Side-chain chemistry in a nanobody against a DUF488 domain-containing protein

A surface that mixes oily and charged groups poses a chemical problem: a binder must cover the former without depriving the latter of water or polar partners. The site on this DUF488 domain-containing protein was such a surface, with leucine and isoleucine among the acidic residues of a helix, and a tryptophan and a lysine nearby. All effects on binding were estimated from modeled structures, and none was tested by experiment.

Target sequence: MDIRLKRAYDHAARSDGPRILVDRIWPRGVAKEDADIAHWLKGLAPSSELRKWFGHDPDRWPGFRDRYFKELKSDGAAEDLDLFRQILKEHKRVTLVFAAKDTDHNNAVALRDFALSDQL

Starting nanobody: QLQLVESGGGLVQAGGSMRLSCAASGTISLYAVGWHRQAPGKQRELVARILVSTTKVDDSVKGRFTISRDNTKNTVYLQMNSLKVEDTAVYYCAANVYVSGGPVPLKEYWGQGTQVTVSS

Folding the sequences together gives this model.
């Protein structure tokens, strides 16, 4: 299973496979026709409370991942996670699309980790 | 273009049962598929929806209508039991590119509709 990550502001490419937006809010300044988003799964985005607590602080990254994984297992994410599992079954490659500037410590990185772990 | 064809409608006595089918021209496994109805003089309303394995049914038909799908046949069904005169409407099948929590899908497809008439 090939799960790639790409910022919403970077050019979409056919080699991305299905492009999955995993943020709660549509990226500002990105036209829908330019984004080529196949699925917008808001239920896979971290809660506002968790995102604010994290504040992109690298020291909080392990705590963010642990709390985010719990949110993904909750009833609030269940429908979107079920669709996400089905997308991964039907495609060899997908790209998780996100708006954050920090490409190493963001929700899309954590979601990929979750999907490649035994927890999906 | 995805094409949807409804079938199974007709005349039925109150208290009876009927099964509607929505046959798709292509793969719909990743779509949110719903049944809508429009009674004379009323606005079209969502009756039931299925996404992967998760179903939602409108309160007015809860316990009487069941939505299901067969992905090997690209077909979605609406089983209607304990039919009432108030269920008389044109029933439409719709398939949507899913956006969780959003009021407007990224793309949607509609069938032509099938008439259901419930007589007393």
């Amino acid at each position: 299973m090939d799960i790639r990550l790409k910022r919403a502001y970077d050019h979409a490419a056919r080699s991305d496979g299905p492009r999955i937006l995993v943020d709660r809010i549509w990226p500002r300044g990105v036209a829908k026709e330019d984004a080529d988003i196949a699925h917008w799964l808001k239920g896979l985005a971290p809660s506002s409370e968790l995102r604010k607590w994290f504040g992109h602080d690298p020291d909080r990254w392990p705590g963010f991942r642990d709390r985010y994984f719990k949110e993904l297992k909750s009833d609030g994410a269940a429908e979107d996670l079920d669709l996400f599992r089905q997308i991964l079954k039907e495609h060899k490659r997908v790209t998780l699309v996100f708006a954050a500037k920090d490409t190493d410590h963001n929700n899309a990185v954590a979601l990929r980790d979750f999907a490649l772990s035994d927890q999906l | 273009q995805l094409q949807l064809v409804e079938s199974g409608g007709g005349l039925v006595q109150a208290g009876g049962s009927m099964r509607l089918s929505c046959a798709a021209s292509g793969t719909i496994s990743l779509y949110a598929v719903g049944w809508h109805r429009q009674a004379p003089g009323k606005q079209r309303e969502l009756v039931a929806r299925i996404l992967v394995s998760t179903t939602k049914v409108d309160d007015s038909v809860k316990g009487r209508f069941t939505i299901s799908r067969d992905n090997t046949k690209n077909t979605v069904y609406l089983q209607m039991n304990s039919l009432k005169v108030e269920d008389t409407a044109v029933y439409y099948c719709a398939a949507n590119v899913y956006v969780s929590g959003g009021p407007v899908p990224l793309k949607e497809y509609w069938g032509q509709g099938t008439q259901v008439t419930v007589s007393s």

Residues were numbered sequentially along each chain, without an antibody scheme. The nanobody faced the target with its binding loops, CDR1, CDR2 and CDR3. Each mutant was made from, and compared with, the best design so far, called the working design.

The first mutant combined valine 52 to isoleucine and serine 53 to lysine in CDR2 with glycine 101 to asparagine in CDR3, and was predicted to diminish binding. Val52 had rested against the target's Asp82 and Leu83, Ser53 had hydrogen-bonded to Asp82, and Gly101 had lacked a steady partner. Crowding at the helix was plausible, but the mutant could not be placed reliably.

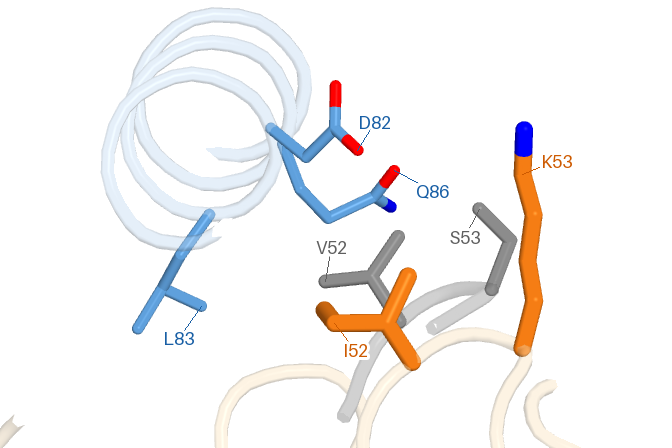
Valine 52 to isoleucine and serine 53 to lysine beside target Asp82, Leu83 and Gln86, with old side chains gray, new ones orange and target residues blue. In every panel, a dashed line is a polar contact in that particular model; the text follows the consensus of the predictions, so the two can differ.

Serine 29 to asparagine and leucine 30 to arginine in CDR1, with tyrosine 98 to phenylalanine in CDR3, were predicted to diminish binding greatly. Ser29 had hydrogen-bonded to target Glu90, Leu30 had covered target Leu83 and Ile87, and Tyr98 had hydrogen-bonded to target Glu79 and Asp80. No dependable complex emerged, leaving both the added charge and the lost tyrosine hydroxyl as suspects.

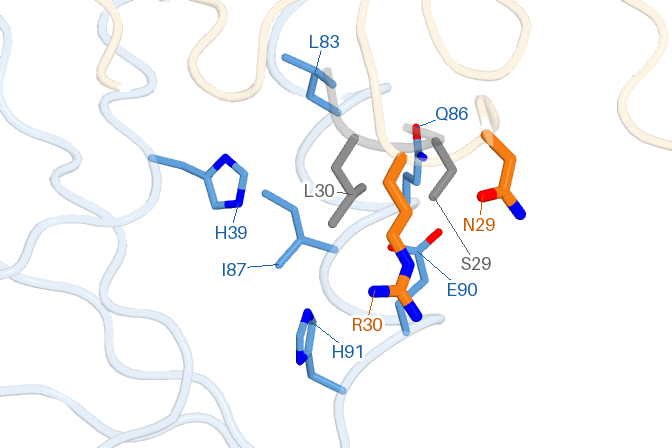
Leucine 30 to arginine and serine 29 to asparagine near target His39, Leu83, Ile87 and Glu90.

Serine 100 to tryptophan, in CDR3, diminished predicted binding. The serine had hydrogen-bonded to the target's Asp80 and to the backbone of Trp40, Lys42 and Gly43. A bulky indole probably did not fit this polar niche, although its position remained uncertain.

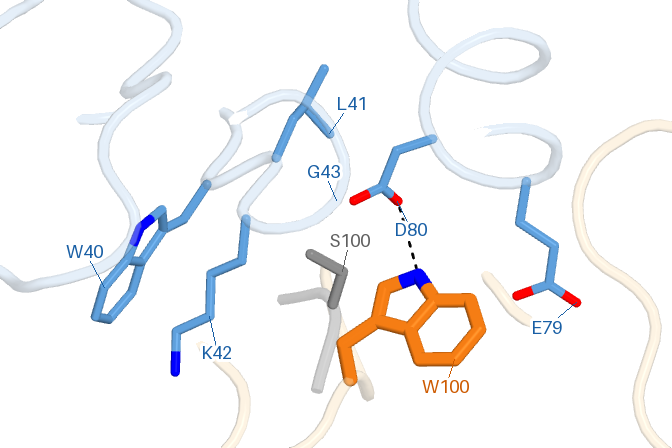
Serine 100 to tryptophan near target Trp40, Lys42, Gly43 and Asp80.

Glutamate 108 to serine, also in CDR3, was predicted to boost binding and entered the working design. Neither residue touched the target steadily, and the binder's Ser100 lost its backbone hydrogen bond to target Trp40, so the contacts did not explain the gain. Removing a negative charge may have eased repulsion from the acidic site.

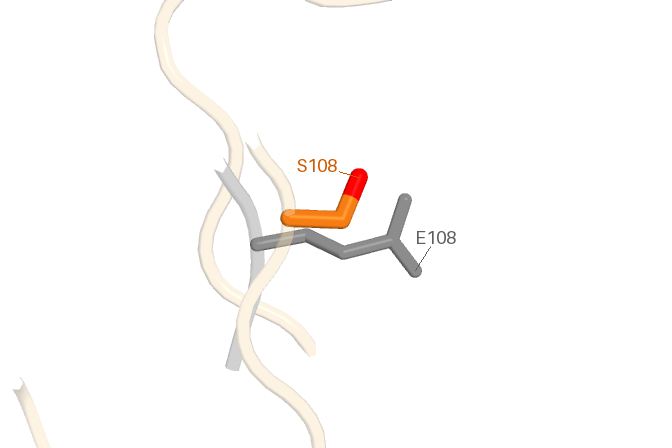
Glutamate 108 to serine, with no target residue close enough to draw.

Valine 104 to proline left predicted binding about the same and was not kept. This CDR3 position had no steady target contact either way. The binder's Leu106 gained contact with target Trp26 and Ile37, without evident benefit.

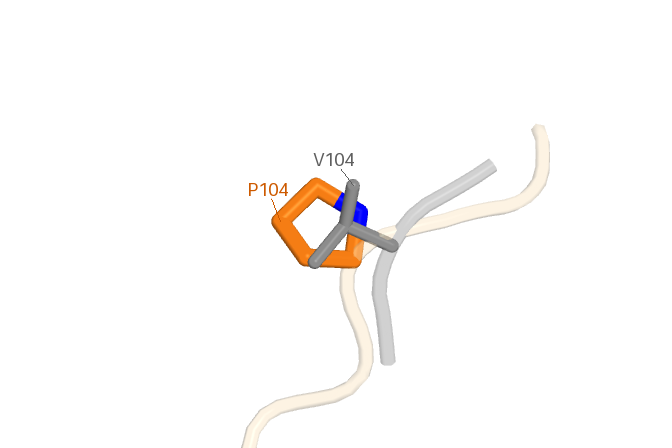
Valine 104 to proline, with no target residue in drawing range.

Together, arginine 49 to glutamate, valine 97 to threonine and serine 100 to proline were predicted to diminish binding sharply. Arg49 in CDR2 had formed a salt bridge with target Glu79, whereas Val97 in CDR3 had only grazed target Ala38. The charge reversal could have repelled Glu79, and proline lacked the hydrogen-bond donors of Ser100, but no reliable structure settled the cause.

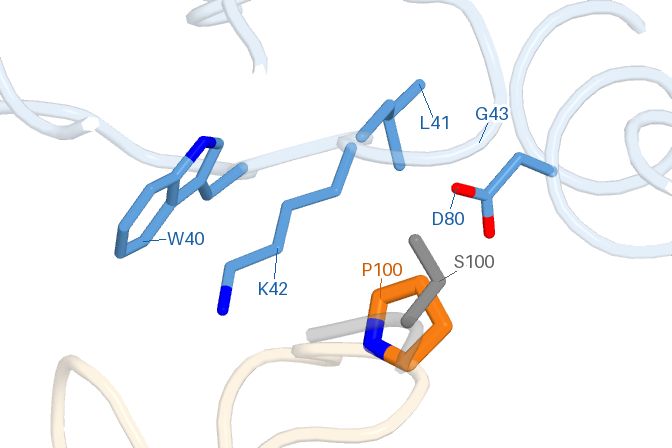
Serine 100 to proline near target Trp40, Lys42, Gly43 and Asp80.

The next mutant carried leucine 30 to isoleucine, valine 52 to isoleucine and valine 104 to proline, and predicted binding diminished greatly. Leu30 and Val52 had both lain against target Leu83 and Gln86, and the new contacts were uncertain. Since the proline alone had been neutral, altered branching or bulk against the helix seemed the likelier cause.

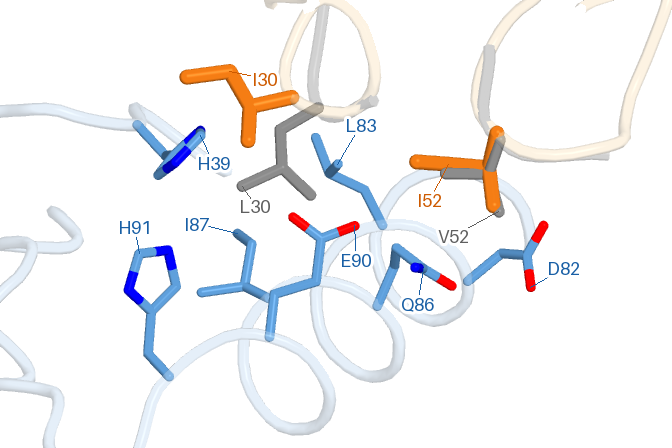
Leucine 30 to isoleucine and valine 52 to isoleucine, overlaid on the earlier pose near target Leu83, Gln86 and Ile87.

Valine 52 to phenylalanine, valine 99 to threonine and glycine 101 to serine were also predicted to diminish binding greatly. Val52 had met target Asp82, Leu83 and Gln86, while Val99 in CDR3 had leaned on target Trp40 and Lys42. Added bulk, added polarity or lost glycine flexibility might each have mattered, and the model offered no trustworthy arrangement.

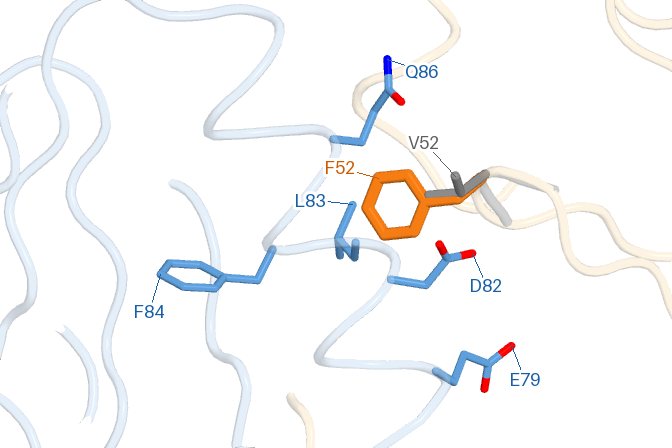
Valine 52 to phenylalanine, overlaid on the earlier pose near target Asp82, Leu83 and Gln86.

With serine 29 to lysine, tyrosine 98 to tryptophan and leucine 106 to isoleucine, predicted binding was essentially unchanged, and the working design stood. Lys29 replaced a hydrogen bond to target Glu90 with a salt bridge. Trp98 kept target Asp80 and Leu83 as partners but lost the bond to Glu79, and Ile106 in CDR3 reached target Ile37 as well as Trp40. Gains and losses may have canceled.

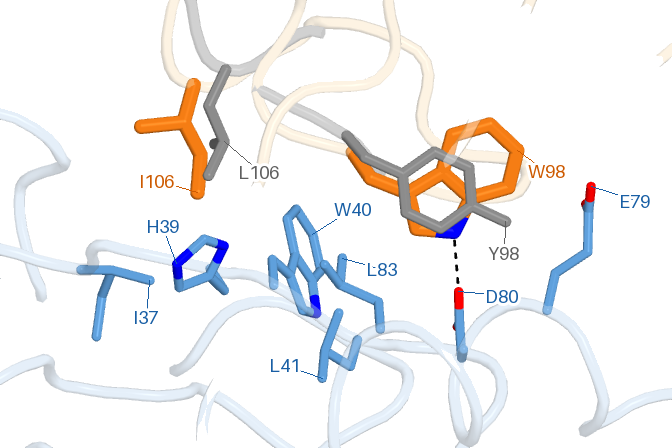
Tyrosine 98 to tryptophan and leucine 106 to isoleucine near target Ile37, Trp40, Asp80 and Leu83.

Combining serine 53 to asparagine, serine 100 to aspartate and leucine 106 to tryptophan was predicted to diminish binding. Ser53 had only brushed target Asp82, Ser100 had bonded to target Asp80 and nearby backbone, and Leu106 had touched target Trp40. An acid beside Asp80 could have been repelled, though the geometry was unresolved and the other swaps may have contributed.

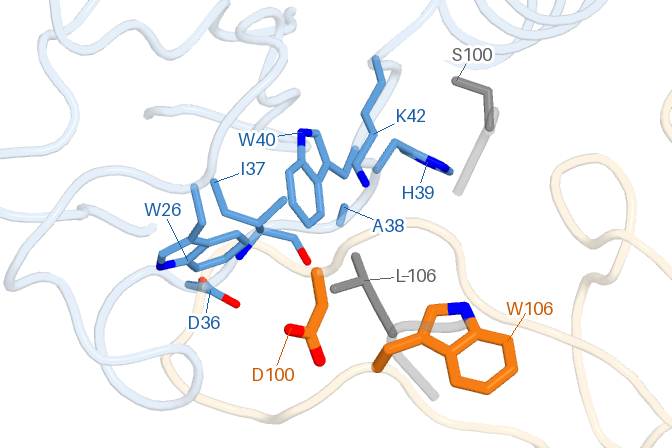
Serine 100 to aspartate and leucine 106 to tryptophan, overlaid on the earlier pose near target Ile37, Trp40 and Lys42.

Leucine 30 to arginine, now alone, was predicted to diminish binding severely. Leucine had nestled among the target's His39, Leu83, Gln86, Ile87 and Glu90, whereas the mutant found no convincing fit. This patch apparently favored a compact nonpolar side chain over a long cation, despite the neighboring acid.

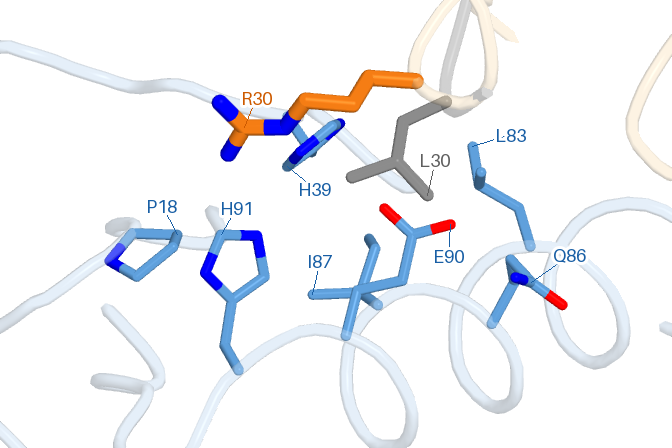
Leucine 30 to arginine, overlaid on the earlier pose near target His39, Leu83, Ile87 and Glu90.

Isoleucine 28 to leucine in CDR1, with threonine 54 to histidine and valine 57 to tyrosine in CDR2, boosted predicted binding, and all three swaps were carried forward. Thr54 had scarcely reached the target, but His54 lay against its Ala78, Glu79 and Asp82 and hydrogen-bonded to Asp82. Positions 28 and 57 made no steady contact before or after. Histidine thus offered a visible explanation, though no mutant isolated it.

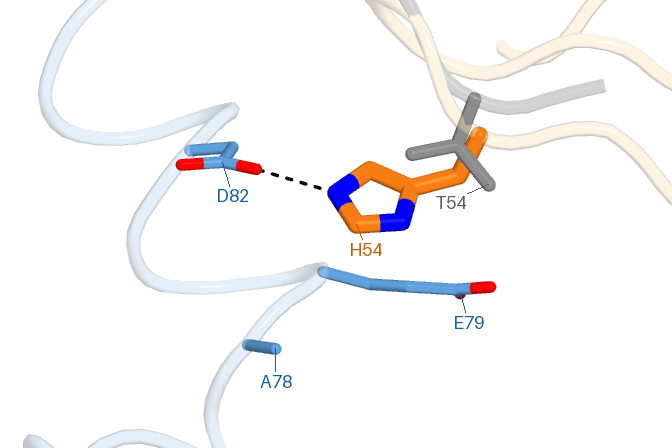
Threonine 54 to histidine beside target Ala78, Glu79 and Asp82.

Serine 29 to histidine was predicted to diminish binding. Histidine preserved the hydrogen bond to target Glu90 and added packing against Gln86 and Glu90, so the contacts did not account for the loss.

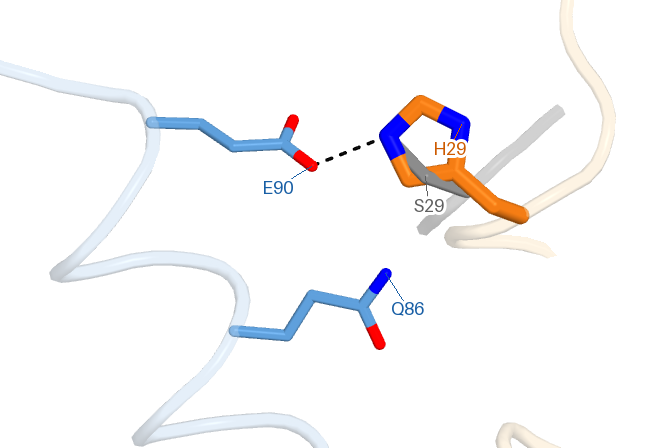
Serine 29 to histidine beside target Gln86 and Glu90.

Proline 103 to threonine, in CDR3, was predicted to boost binding greatly and joined the working design. Proline had lacked a steady partner, whereas threonine hydrogen-bonded to target Lys42. The binder's Leu106 also gained contact with target His39, while its Tyr98 and Ser100 lost their bonds to target Asp80, and Ser100 its bond to the Lys42 backbone. These scattered changes suggested that the loop had resettled.

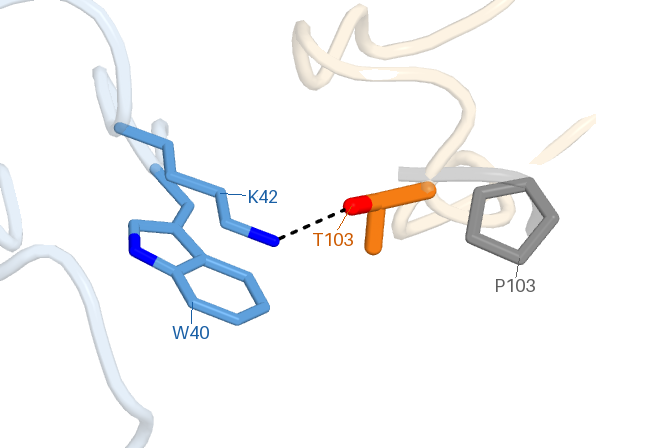
Proline 103 to threonine beside target Trp40 and Lys42.

On its own, valine 99 to threonine greatly diminished predicted binding. Threonine stayed against target Trp40 but lost valine's contact with Lys42, and renewed bonds from the binder's Tyr98 and Ser100 to target Asp80 did not compensate. With size nearly unchanged, the likely cost was a hydroxyl where a methyl group had packed.

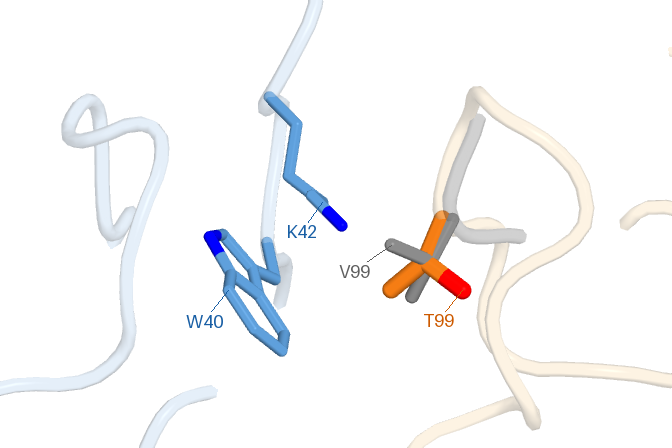
Valine 99 to threonine beside target Trp40 and Lys42.

Threonine 103 to glycine made little difference to predicted binding, so threonine stayed. Glycine gave up the hydrogen bond to target Lys42 without evident penalty. The earlier gain therefore probably owed more to removing proline's backbone constraint than to that bond.

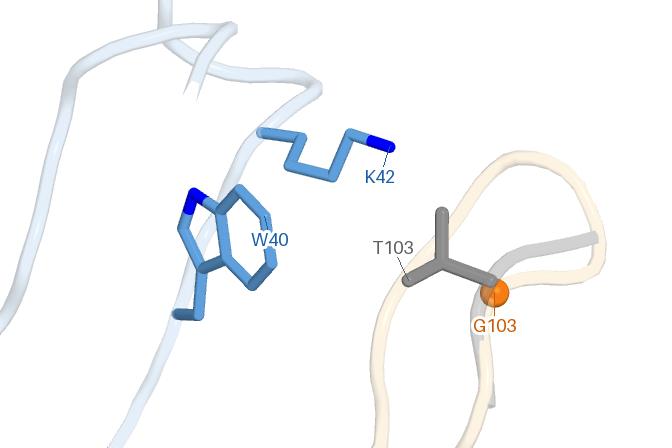
Threonine 103 to glycine beside target Trp40 and Lys42.

The best design of the series carried isoleucine 28 to leucine, threonine 54 to histidine, valine 57 to tyrosine, proline 103 to threonine and glutamate 108 to serine. Together these were predicted to boost binding greatly over the start, with a confidently modeled interface.

Final nanobody: QLQLVESGGGLVQAGGSMRLSCAASGTLSLYAVGWHRQAPGKQRELVARILVSHTKYDDSVKGRFTISRDNTKNTVYLQMNSLKVEDTAVYYCAANVYVSGGTVPLKSYWGQGTQVTVSS

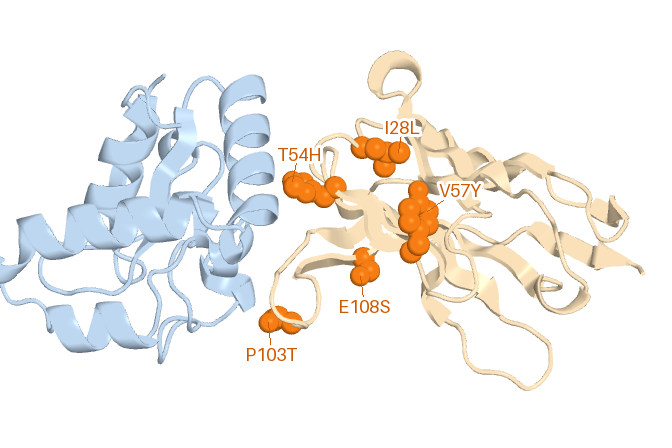
The whole final complex, with the target pale blue, the binder pale orange and side chains that differ from the start as orange spheres.

The predictions favored a binder with compact nonpolar side chains at two points: Leu30 on the target's Leu83 and Ile87 patch, and Val99 against its Trp40 and Lys42. The binder's Leu51 and Val52 also covered target Leu83, and its Leu106 met target His39 and Trp40. Polar partners served the target's acids, with Arg49 and Tyr98 at Glu79, His54 at Asp82 and Ser29 at Glu90. In CDR3, the models preferred a small serine at 100, threonine or glycine over proline at 103, and serine over glutamate at 108.

Single swaps argued against arginine at binder position 30, threonine at 99, tryptophan at 100 and histidine at 29. Enlarging Val52 or reversing the charge of Arg49 also looked unfavorable, though only in combined mutants. Overall, the predictions favored close nonpolar fit and a less constrained backbone at position 103, while extra contacts alone did not ensure a gain.